# Nanobody design against an XXXCH domain-containing protein

The starting design was a 119-residue nanobody (VHH) that set all three CDR loops against helices of its target, a bacterial XXXCH domain-containing protein. All structures and effects on binding here are a prediction model's presumably reasonable guesses, and none was measured.

Target sequence: MDFQTLKGNMDEVFERILDKTNHGEQPELKDAQEFVRLCRLLHMQASEEWAAEAEDFAHLAEKFLQVLKEDDLQESIVIVESLDAAKDYCHRMFSL

Starting nanobody: QVQLVESGGGLVQAGGSLRLSCAASGSSISYGDTGWYRQAPGKQRELVAAISILGDLNYADSVKGRFTISRDNAKNTVYLQMNSLKPGDTAVYYCNLARIYRREPEDYWGQGTQVTVSS

Folding the sequences together gives this model.
């Protein structure tokens, strides 16, 4: 999967997740699983310049999935907000 | 309720070392930026060292090469190793967690730990 397609798929899935949490609703488990899968692919493609950041991002996404499986909506919302902030950080620092 | 508790401050001779710890509860330190700030009498609080949400490190010029910030996500703790201490490092050191909560930026601060470096 090329980088632009991967990035587009991640954006689409994450927007669904963020929309749910912005309305105080539980994200779909399938969307969280897909987002984690895409984050792991991103890490595998990452150049040395940002590989460590991609790894930390994937770990945060994995924590989100773990907390979601435990049915902790409040913690899920907090982690999604953290993922959103981390995404903005990557865009600023790496011009992605 | 988010709480940050600093420890490890004290009195040390110039050239000595101290290690500060910041134990967090009520939030994971991985959810935002973490860092150490300091405030000397009569001065504004200034950044000493920070770890971004994705693990990138930033240091004030005055401490580069002498101080090392690190974190242990499993222990939910942030550390500051301070080597080659100078009298100018004397200050109250504060731990900070900066995250987004309910779409608003939130800053959490510890109570501070005093570091005094004698000449």
């Amino acid at each position: 999967m090329d980088f632009q397609t991967l990035k587009g798929n991640m954006d689409e899935v994450f927007e669904r997740i963020l929309d749910k949490t912005n309305h105080g609703e539980q994200p779909e488990l399938k969307d969280a699983q897909e987002f984690v899968r895409l984050c792991r692919l991103l890490h595998m493609q990452a150049s040395e310049e940002w590989a460590a950041e991609a790894e930390d991002f994937a770990h945060l996404a994995e924590k989100f999935l773990q907390v979601l499986k435990e049915d902790d909506l409040q913690e899920s919302i907090v982690i999604v907000e953290s993922l959103d902030a981390a995404k903005d950080y990557c865009h600023r620092m790496f011009s992605l | 309720q988010v709480q940050l508790v600093e420890s490890g401050g004290g009195l040390v001779q110039a050239g000595g070392s101290l290690r500060l710890s910041c134990a967090a509860s009520g939030s994971s330190i991985s959810y935002g930026d973490t860092g150490w700030y300091r405030q000397a009498p009569g001065k504004q609080r200034e950044l000493v060292a920070a770890i971004s949400i994705l693990g990138d490190l930033n240091y004030a010029d005055s401490v580069k090469g002498r101080f090392t910030i690190s974190r242990d996500n499993a222990k939910n703790t942030v550390y500051l190793q301070m080597n080659s201490l100078k009298p100018g490092d004397t200050a109250v050191y504060y731990c900070n967690l900066a995250r987004i909560y309910r779409r608003e930026p939130e800053d959490y601060w510890g109570q501070g730990t005093q570091v005094t470096v004698s000449s």

Numbering runs sequentially along each chain and follows no antibody scheme. In the binder's CDR1, Tyr31 lay against target Leu60, Glu75, Val78 and Ile79. In CDR2, Ile53 met target Ser82 and Ala86, Leu54 covered a patch around target Phe57, and Asp56 reached target Glu53 and Tyr89. CDR3 ran past target Gln74, Val78, Glu81 and Asn22, while framework Arg71 formed a salt bridge with the target's own Asp56.

Each round mutated the baseline, meaning the best binder so far, and was judged against it.

## Round 1: Tyr31→Phe, Ile53→Leu and Arg103→Leu

Together, Tyr31→Phe, Ile53→Leu and Arg103→Leu had a strongly negative predicted effect and were dropped. Phenylalanine lacks the hydroxyl that hydrogen-bonded to target Glu75, Leu53 moved the side-chain branch beside target Ser82 and Ala86, and Leu103 could not reproduce arginine's hydrogen bonding to target Asn22. The variant could not be placed reliably, and no one mutation could be blamed.

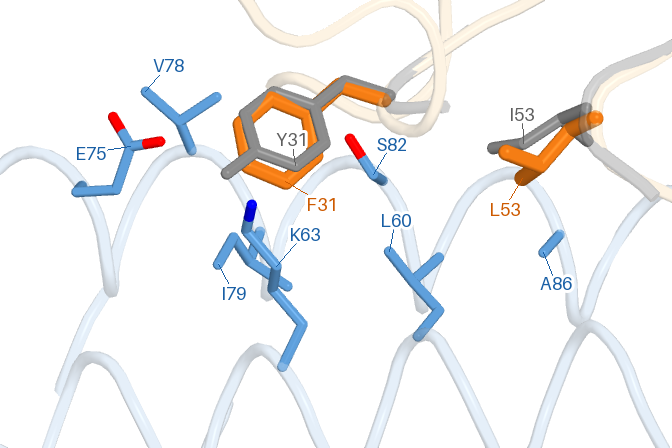
Tyr31→Phe and Ile53→Leu laid onto the earlier pose, with old side chains in gray, new ones in orange, and target residues including Leu60, Glu75 and Ser82 in blue. These views use one predicted model apiece and draw its polar contacts as dashes; the text counts only contacts that most of the models share.

## Round 2: Ser30→Ile, Asp56→Pro and Ile100→Thr

The predicted effect of Ser30→Ile, Asp56→Pro and Ile100→Thr was negative, so the starting design stayed. Binder Ser30 had grazed target Leu60, binder Asp56 had hydrogen-bonded to target Tyr89, and Ile100 had rested on target Glu81. Crowding in CDR1 or a proline constraint in CDR2 may have contributed, but there was no dependable pose to inspect.

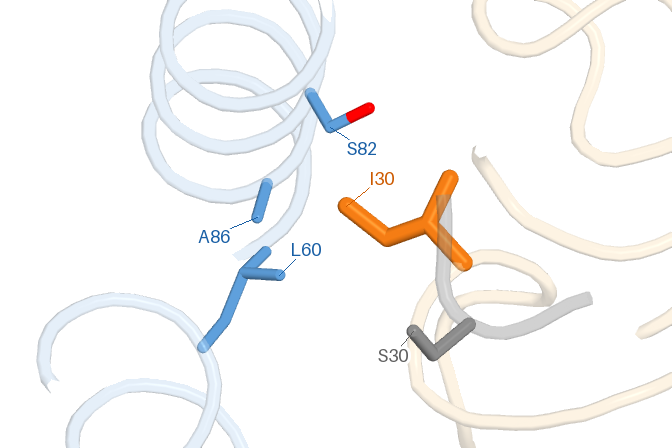
Ser30→Ile with target Leu60, Ser82 and Ala86.

## Round 3: Asp56→Ile

Asp56→Ile had a positive predicted effect and entered the baseline. The binder's aspartate had hydrogen-bonded to target Tyr89, but it also held a negative charge close to target Glu53. Isoleucine kept contact with both and reached target Phe94. Relief of charge repulsion, together with nonpolar packing against the aromatic rings, probably outweighed the lost hydrogen bond.

Elsewhere in the binder, Tyr31 gained contact with target Lys63 and Arg99 with target Val78, while Leu54 lost touch with target Tyr89.

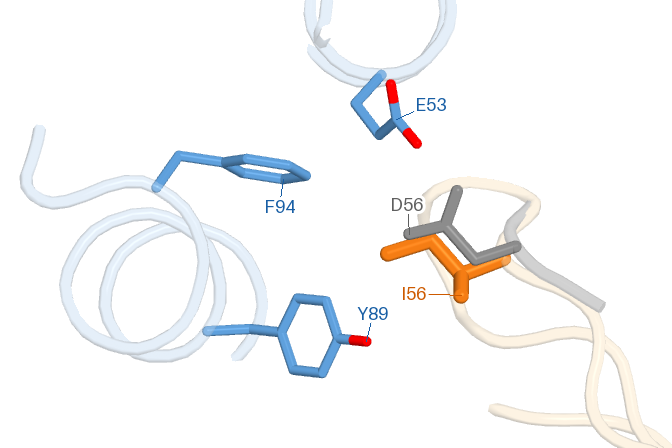
Binder Asp56→Ile beside target Glu53, Tyr89 and Phe94.

## Round 4: Tyr101→Asp

For Tyr101→Asp the predicted effect was negative, and the baseline was kept. The tyrosine had leaned on target Val78. Aspartate gave up that contact and sat near the like charge of target Glu81, so both lost packing and repulsion were plausible costs in this version of the loop.

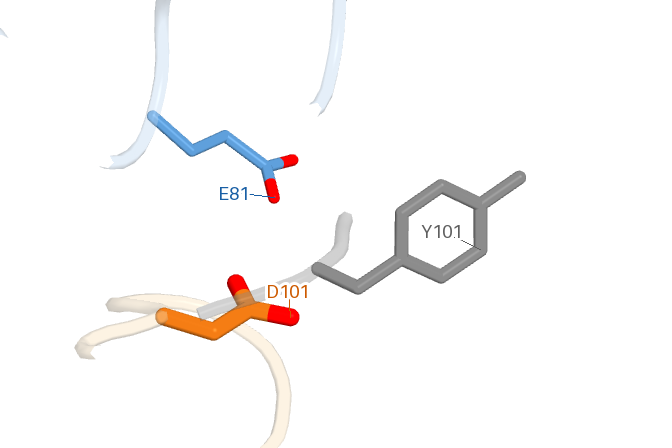
Tyr101→Asp near target Glu81, with the old binder laid onto the new pose.

## Round 5: Tyr31→Leu

Tyr31→Leu came out strongly negative in the prediction and was discarded. The tyrosine had spanned target Leu60, Lys63, Val78 and Ile79 while hydrogen-bonding to target Glu75. Leucine is hydrophobic too, but has neither the flat ring nor the polar tip, which may explain why no convincing complex emerged.

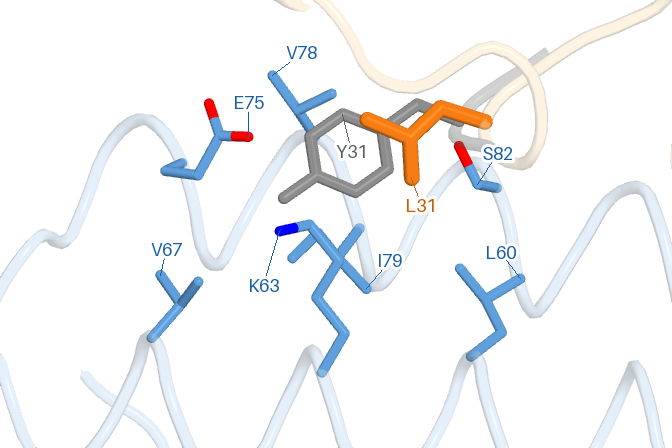
Tyr31→Leu among target Leu60, Lys63, Glu75, Val78 and Ile79.

## Round 6: Ser30→Trp

A large negative predicted effect followed Ser30→Trp, leaving the baseline unchanged. The small serine had only brushed target Leu60. A bulky indole may have crowded that helix or displaced neighbouring binder Tyr31, though the variant's placement was too uncertain to tell.

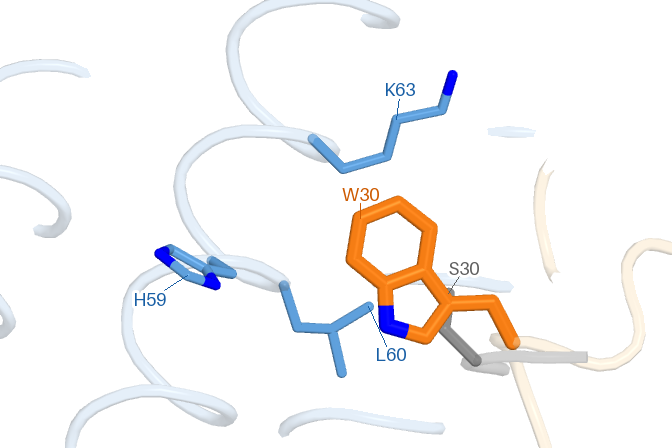
Ser30→Trp with target His59, Leu60 and Lys63.

## Round 7: Leu54→Lys, Gly55→Tyr and Tyr101→Arg

Combining Leu54→Lys, Gly55→Tyr and Tyr101→Arg gave a strongly negative predicted effect, and none was kept. Leu54 had nestled against target Glu53, Phe57 and Ala86, Gly55 had skimmed target Asp56, and Tyr101 had covered target Val78. Putting charges on these partly nonpolar surfaces could have been costly, as could adding a ring in place of glycine. The variant had no reliable pose, and the causes could not be separated.

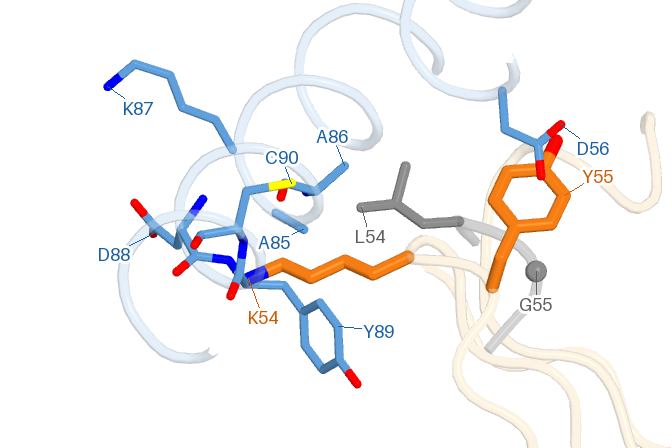
Leu54→Lys and Gly55→Tyr laid onto the earlier pose, near target Asp56, Ala86 and Tyr89.

## Round 8: Tyr31→Gln, Arg102→Tyr and Arg103→Thr

With Tyr31→Gln, Arg102→Tyr and Arg103→Thr, the predicted effect was strongly negative and the baseline stood. Glutamine removed the aromatic ring from the patch around target Leu60. Both arginines had made backbone hydrogen bonds to target Glu81, and Arg103 had also bonded to target Asn22. Either loop might have been disturbed, but the new contacts could not be established.

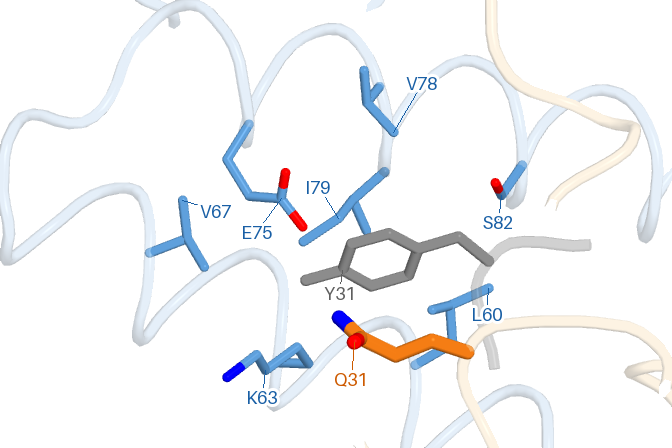
Tyr31→Gln with target Leu60, Lys63, Glu75 and Val78.

## Round 9: Arg103→Tyr

On its own, Arg103→Tyr had a large negative predicted effect and was set aside. No trustworthy pose remained. The long, flexible arginine had reached target Asn22 while its backbone bonded to target Glu81. A rigid, uncharged ring presumably suited this polar, acidic spot less well.

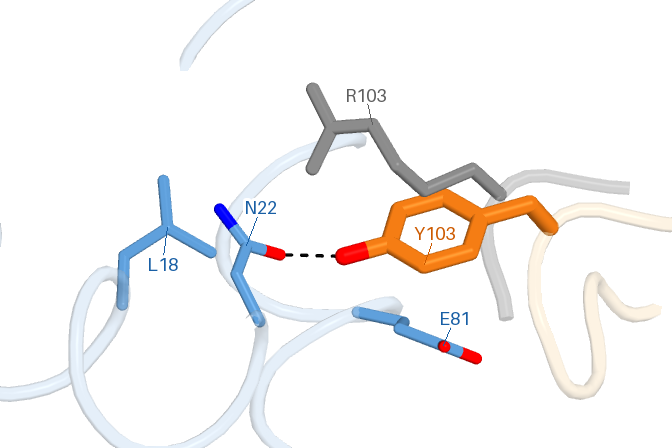
Arg103→Tyr near target Leu18, Asn22 and Glu81.

## Round 10: Gly55→Arg, Ile100→Pro and Tyr101→Asp

The predicted effect of Gly55→Arg, Ile100→Pro and Tyr101→Asp was positive, and all three were carried forward. Where glycine had hardly reached target Asp56, Arg55 lay against it and formed a salt bridge, while binder Arg71 lost its bridge to that residue. Pro100 traded isoleucine's contact with target Glu81 for target Ser82 and Ala85. Asp101 gave up target Val78 and only grazed target Glu81, to which binder Arg103 lost its backbone hydrogen bond.

The new charge pair and a stiffer CDR3 were both plausible benefits, but neither was tested alone. Since Tyr101→Asp had been negative in round 4, its partners may have outweighed its cost or eased its repulsion by reshaping the loop.

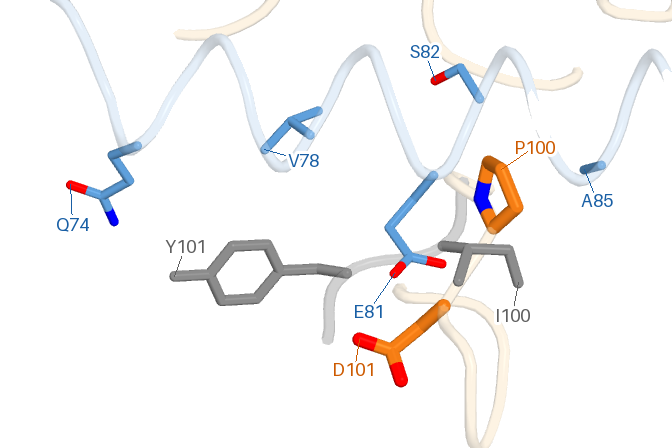
Ile100→Pro and Tyr101→Asp along target Val78, Glu81, Ser82 and Ala85.

## Round 11: Tyr31→Phe

Tyr31→Phe produced a strongly negative predicted effect and was not adopted. The mutation kept the ring that had lain on target Leu60, Val78 and Ile79 and removed only the hydroxyl, yet the binder no longer had a well-defined placement. This pointed to the hydrogen bond with target Glu75 as an important part of the modelled interface.

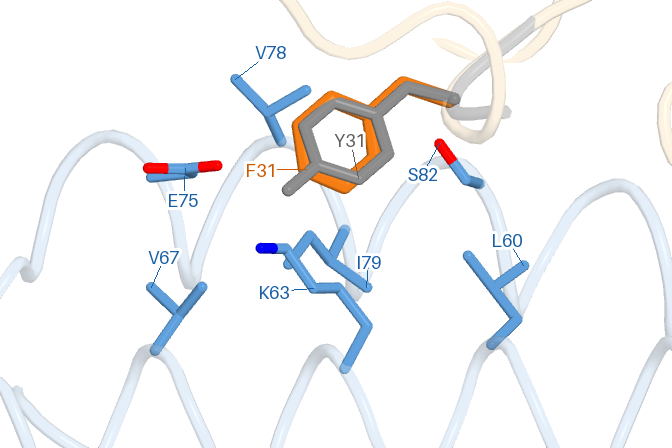
Tyr31→Phe laid onto the earlier pose, among target Leu60, Glu75, Val78 and Ile79.

## Round 12: Leu54→Tyr, Arg55→Asn and Asp101→Lys

Leu54→Tyr, Arg55→Asn and Asp101→Lys were strongly negative as a set in the prediction, so the baseline held. Tyrosine may have been too large for leucine's place by target Phe57 and Ala86, and neutral asparagine could not keep the salt bridge to target Asp56. Lysine reversed the charge of a residue in only faint contact with target Glu81. The pose was uncertain, and so was each mutation's share.

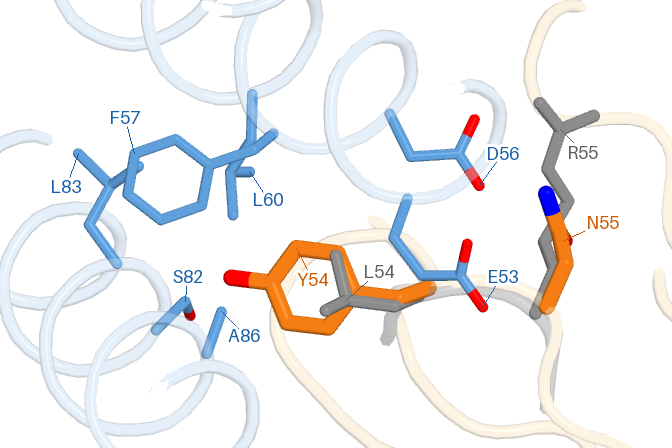
Leu54→Tyr and Arg55→Asn laid onto the earlier pose, with target Glu53, Asp56, Phe57 and Ala86.

## Round 13: Arg102→Ile

Arg102→Ile had a negative predicted effect and was dropped. The arginine had been in light contact with target Asn22 and Glu81, whereas isoleucine made a backbone hydrogen bond to that glutamate. These contacts did not explain the result, although losing a positive charge near an acidic residue might have mattered.

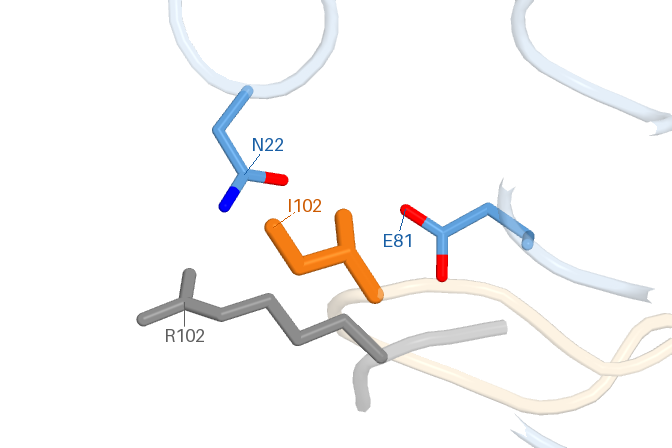
Arg102→Ile beside target Asn22 and Glu81.

## Round 14: Ile29→Val

For Ile29→Val the predicted effect was positive, and the variant became the baseline. Neither side chain touched the target consistently, and binder Pro100 lost its contact with target Ser82, so the contacts offered no explanation. The smaller residue may have subtly changed how CDR1 sat.

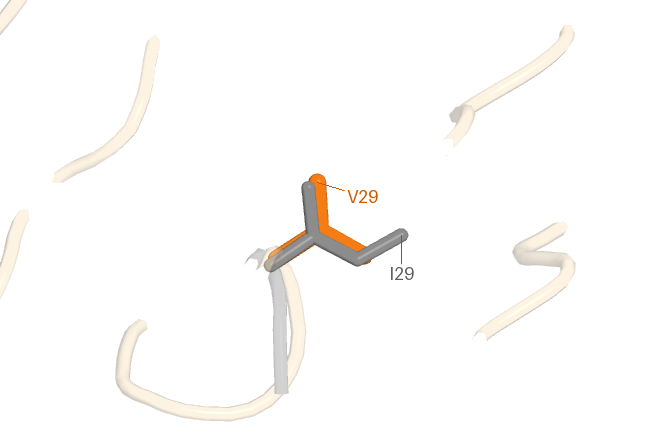
Ile29→Val, with no target residue close enough to draw.

## Round 15: Asn58→Asp

The predicted effect of Asn58→Asp was about neutral, and asparagine was retained. Neither residue made a lasting contact with the target, so the added negative charge probably lay too far away to matter.

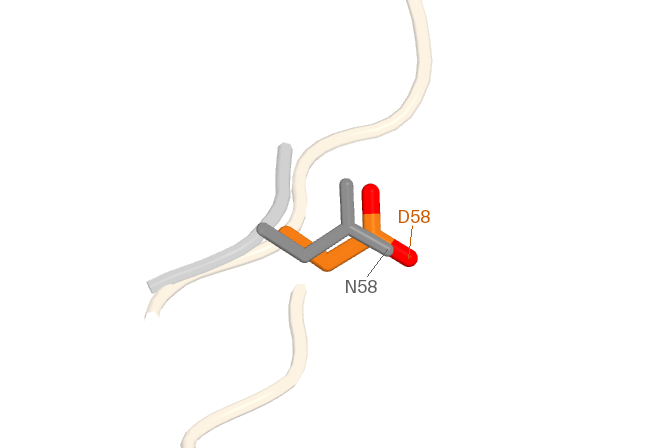
Asn58→Asp, with no target residue within drawing range.

## Round 16: Ile53→Asn

Ile53→Asn led to a large negative predicted effect and was discarded. Isoleucine had rested against target Ser82, and the variant found no dependable pose. Asparagine is similar in size but polar, and burying its amide against the helix may have cost more than it returned.

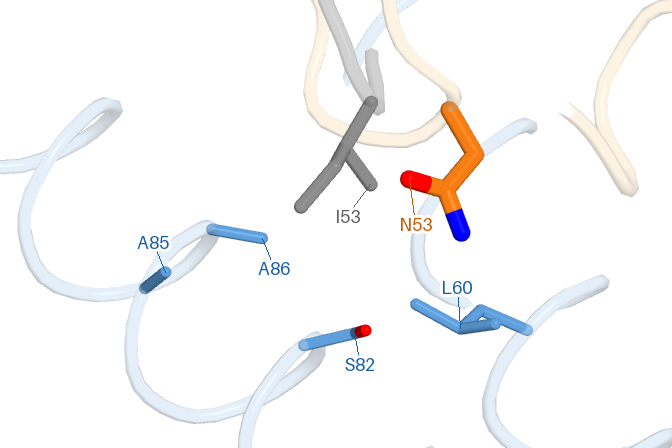
Ile53→Asn with target Leu60, Ser82, Ala85 and Ala86.

## Round 17: Tyr31→Leu

Tried on the current baseline, Tyr31→Leu again had a strongly negative predicted effect and was not kept. As in round 5, it removed the ring beside target Leu60 and the hydroxyl bonded to target Glu75, leaving the pose unresolved. The mutations adopted since then apparently could not compensate.

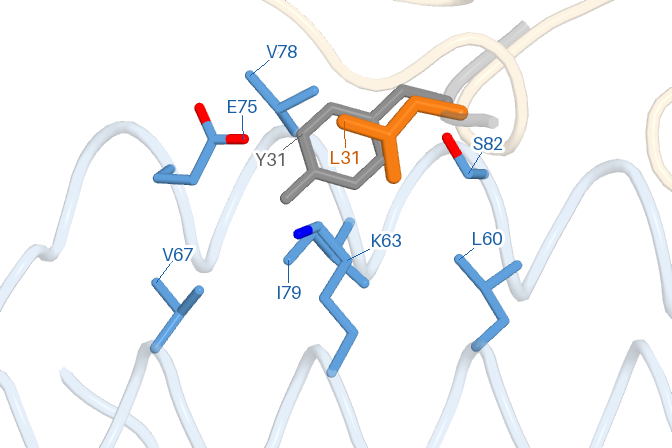
Tyr31→Leu with target Leu60, Lys63, Glu75, Val78 and Ile79.

## The final design

The best design was the round 14 variant, carrying Ile29→Val, Gly55→Arg, Asp56→Ile, Ile100→Pro and Tyr101→Asp. Relative to the start, their combined predicted effect was strongly positive, and the interface was modelled with confidence.

Final nanobody: QVQLVESGGGLVQAGGSLRLSCAASGSSVSYGDTGWYRQAPGKQRELVAAISILRILNYADSVKGRFTISRDNAKNTVYLQMNSLKPGDTAVYYCNLARPDRREPEDYWGQGTQVTVSS

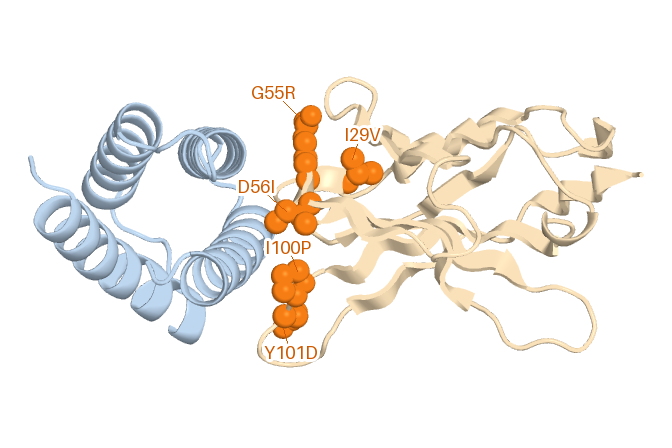
The whole final complex, with the target in pale blue, the binder in pale orange and side chains that differ from the start as orange spheres.

## What this target wants from a binder

The predictions most consistently favored tyrosine at binder position 31. Its ring covered target Leu60, Lys63, Val78 and Ile79, its hydroxyl bonded to target Glu75, and its backbone bonded to target Ser82. Nearby, they preferred serine to tryptophan at position 30 and, for unclear reasons, valine to isoleucine at 29.

In CDR2 they favored aliphatic side chains: Ile53 on target Ser82, Leu54 on target Phe57 and Ala86, and Ile56 on target Glu53 and Tyr89. Arg55 supplied a positive partner for target Asp56, though it was introduced only in combination.

In CDR3 the favored design placed Arg99 on target Val78 and Pro100 on target Ala85, while Arg102 hydrogen-bonded to target Asn22 and formed a salt bridge with target Glu81. Arginine was also much preferred to tyrosine at position 103 when tested, although it was not among the final contacts.

The predictions argued against replacing binder Tyr31, even with phenylalanine, adding a bulky ring at position 30, making position 53 polar or removing the charge at 102. They also disfavored acidic side chains held close to target Glu53 or Glu81, with binder Asp101 accepted only alongside other mutations that left it at the edge of the interface.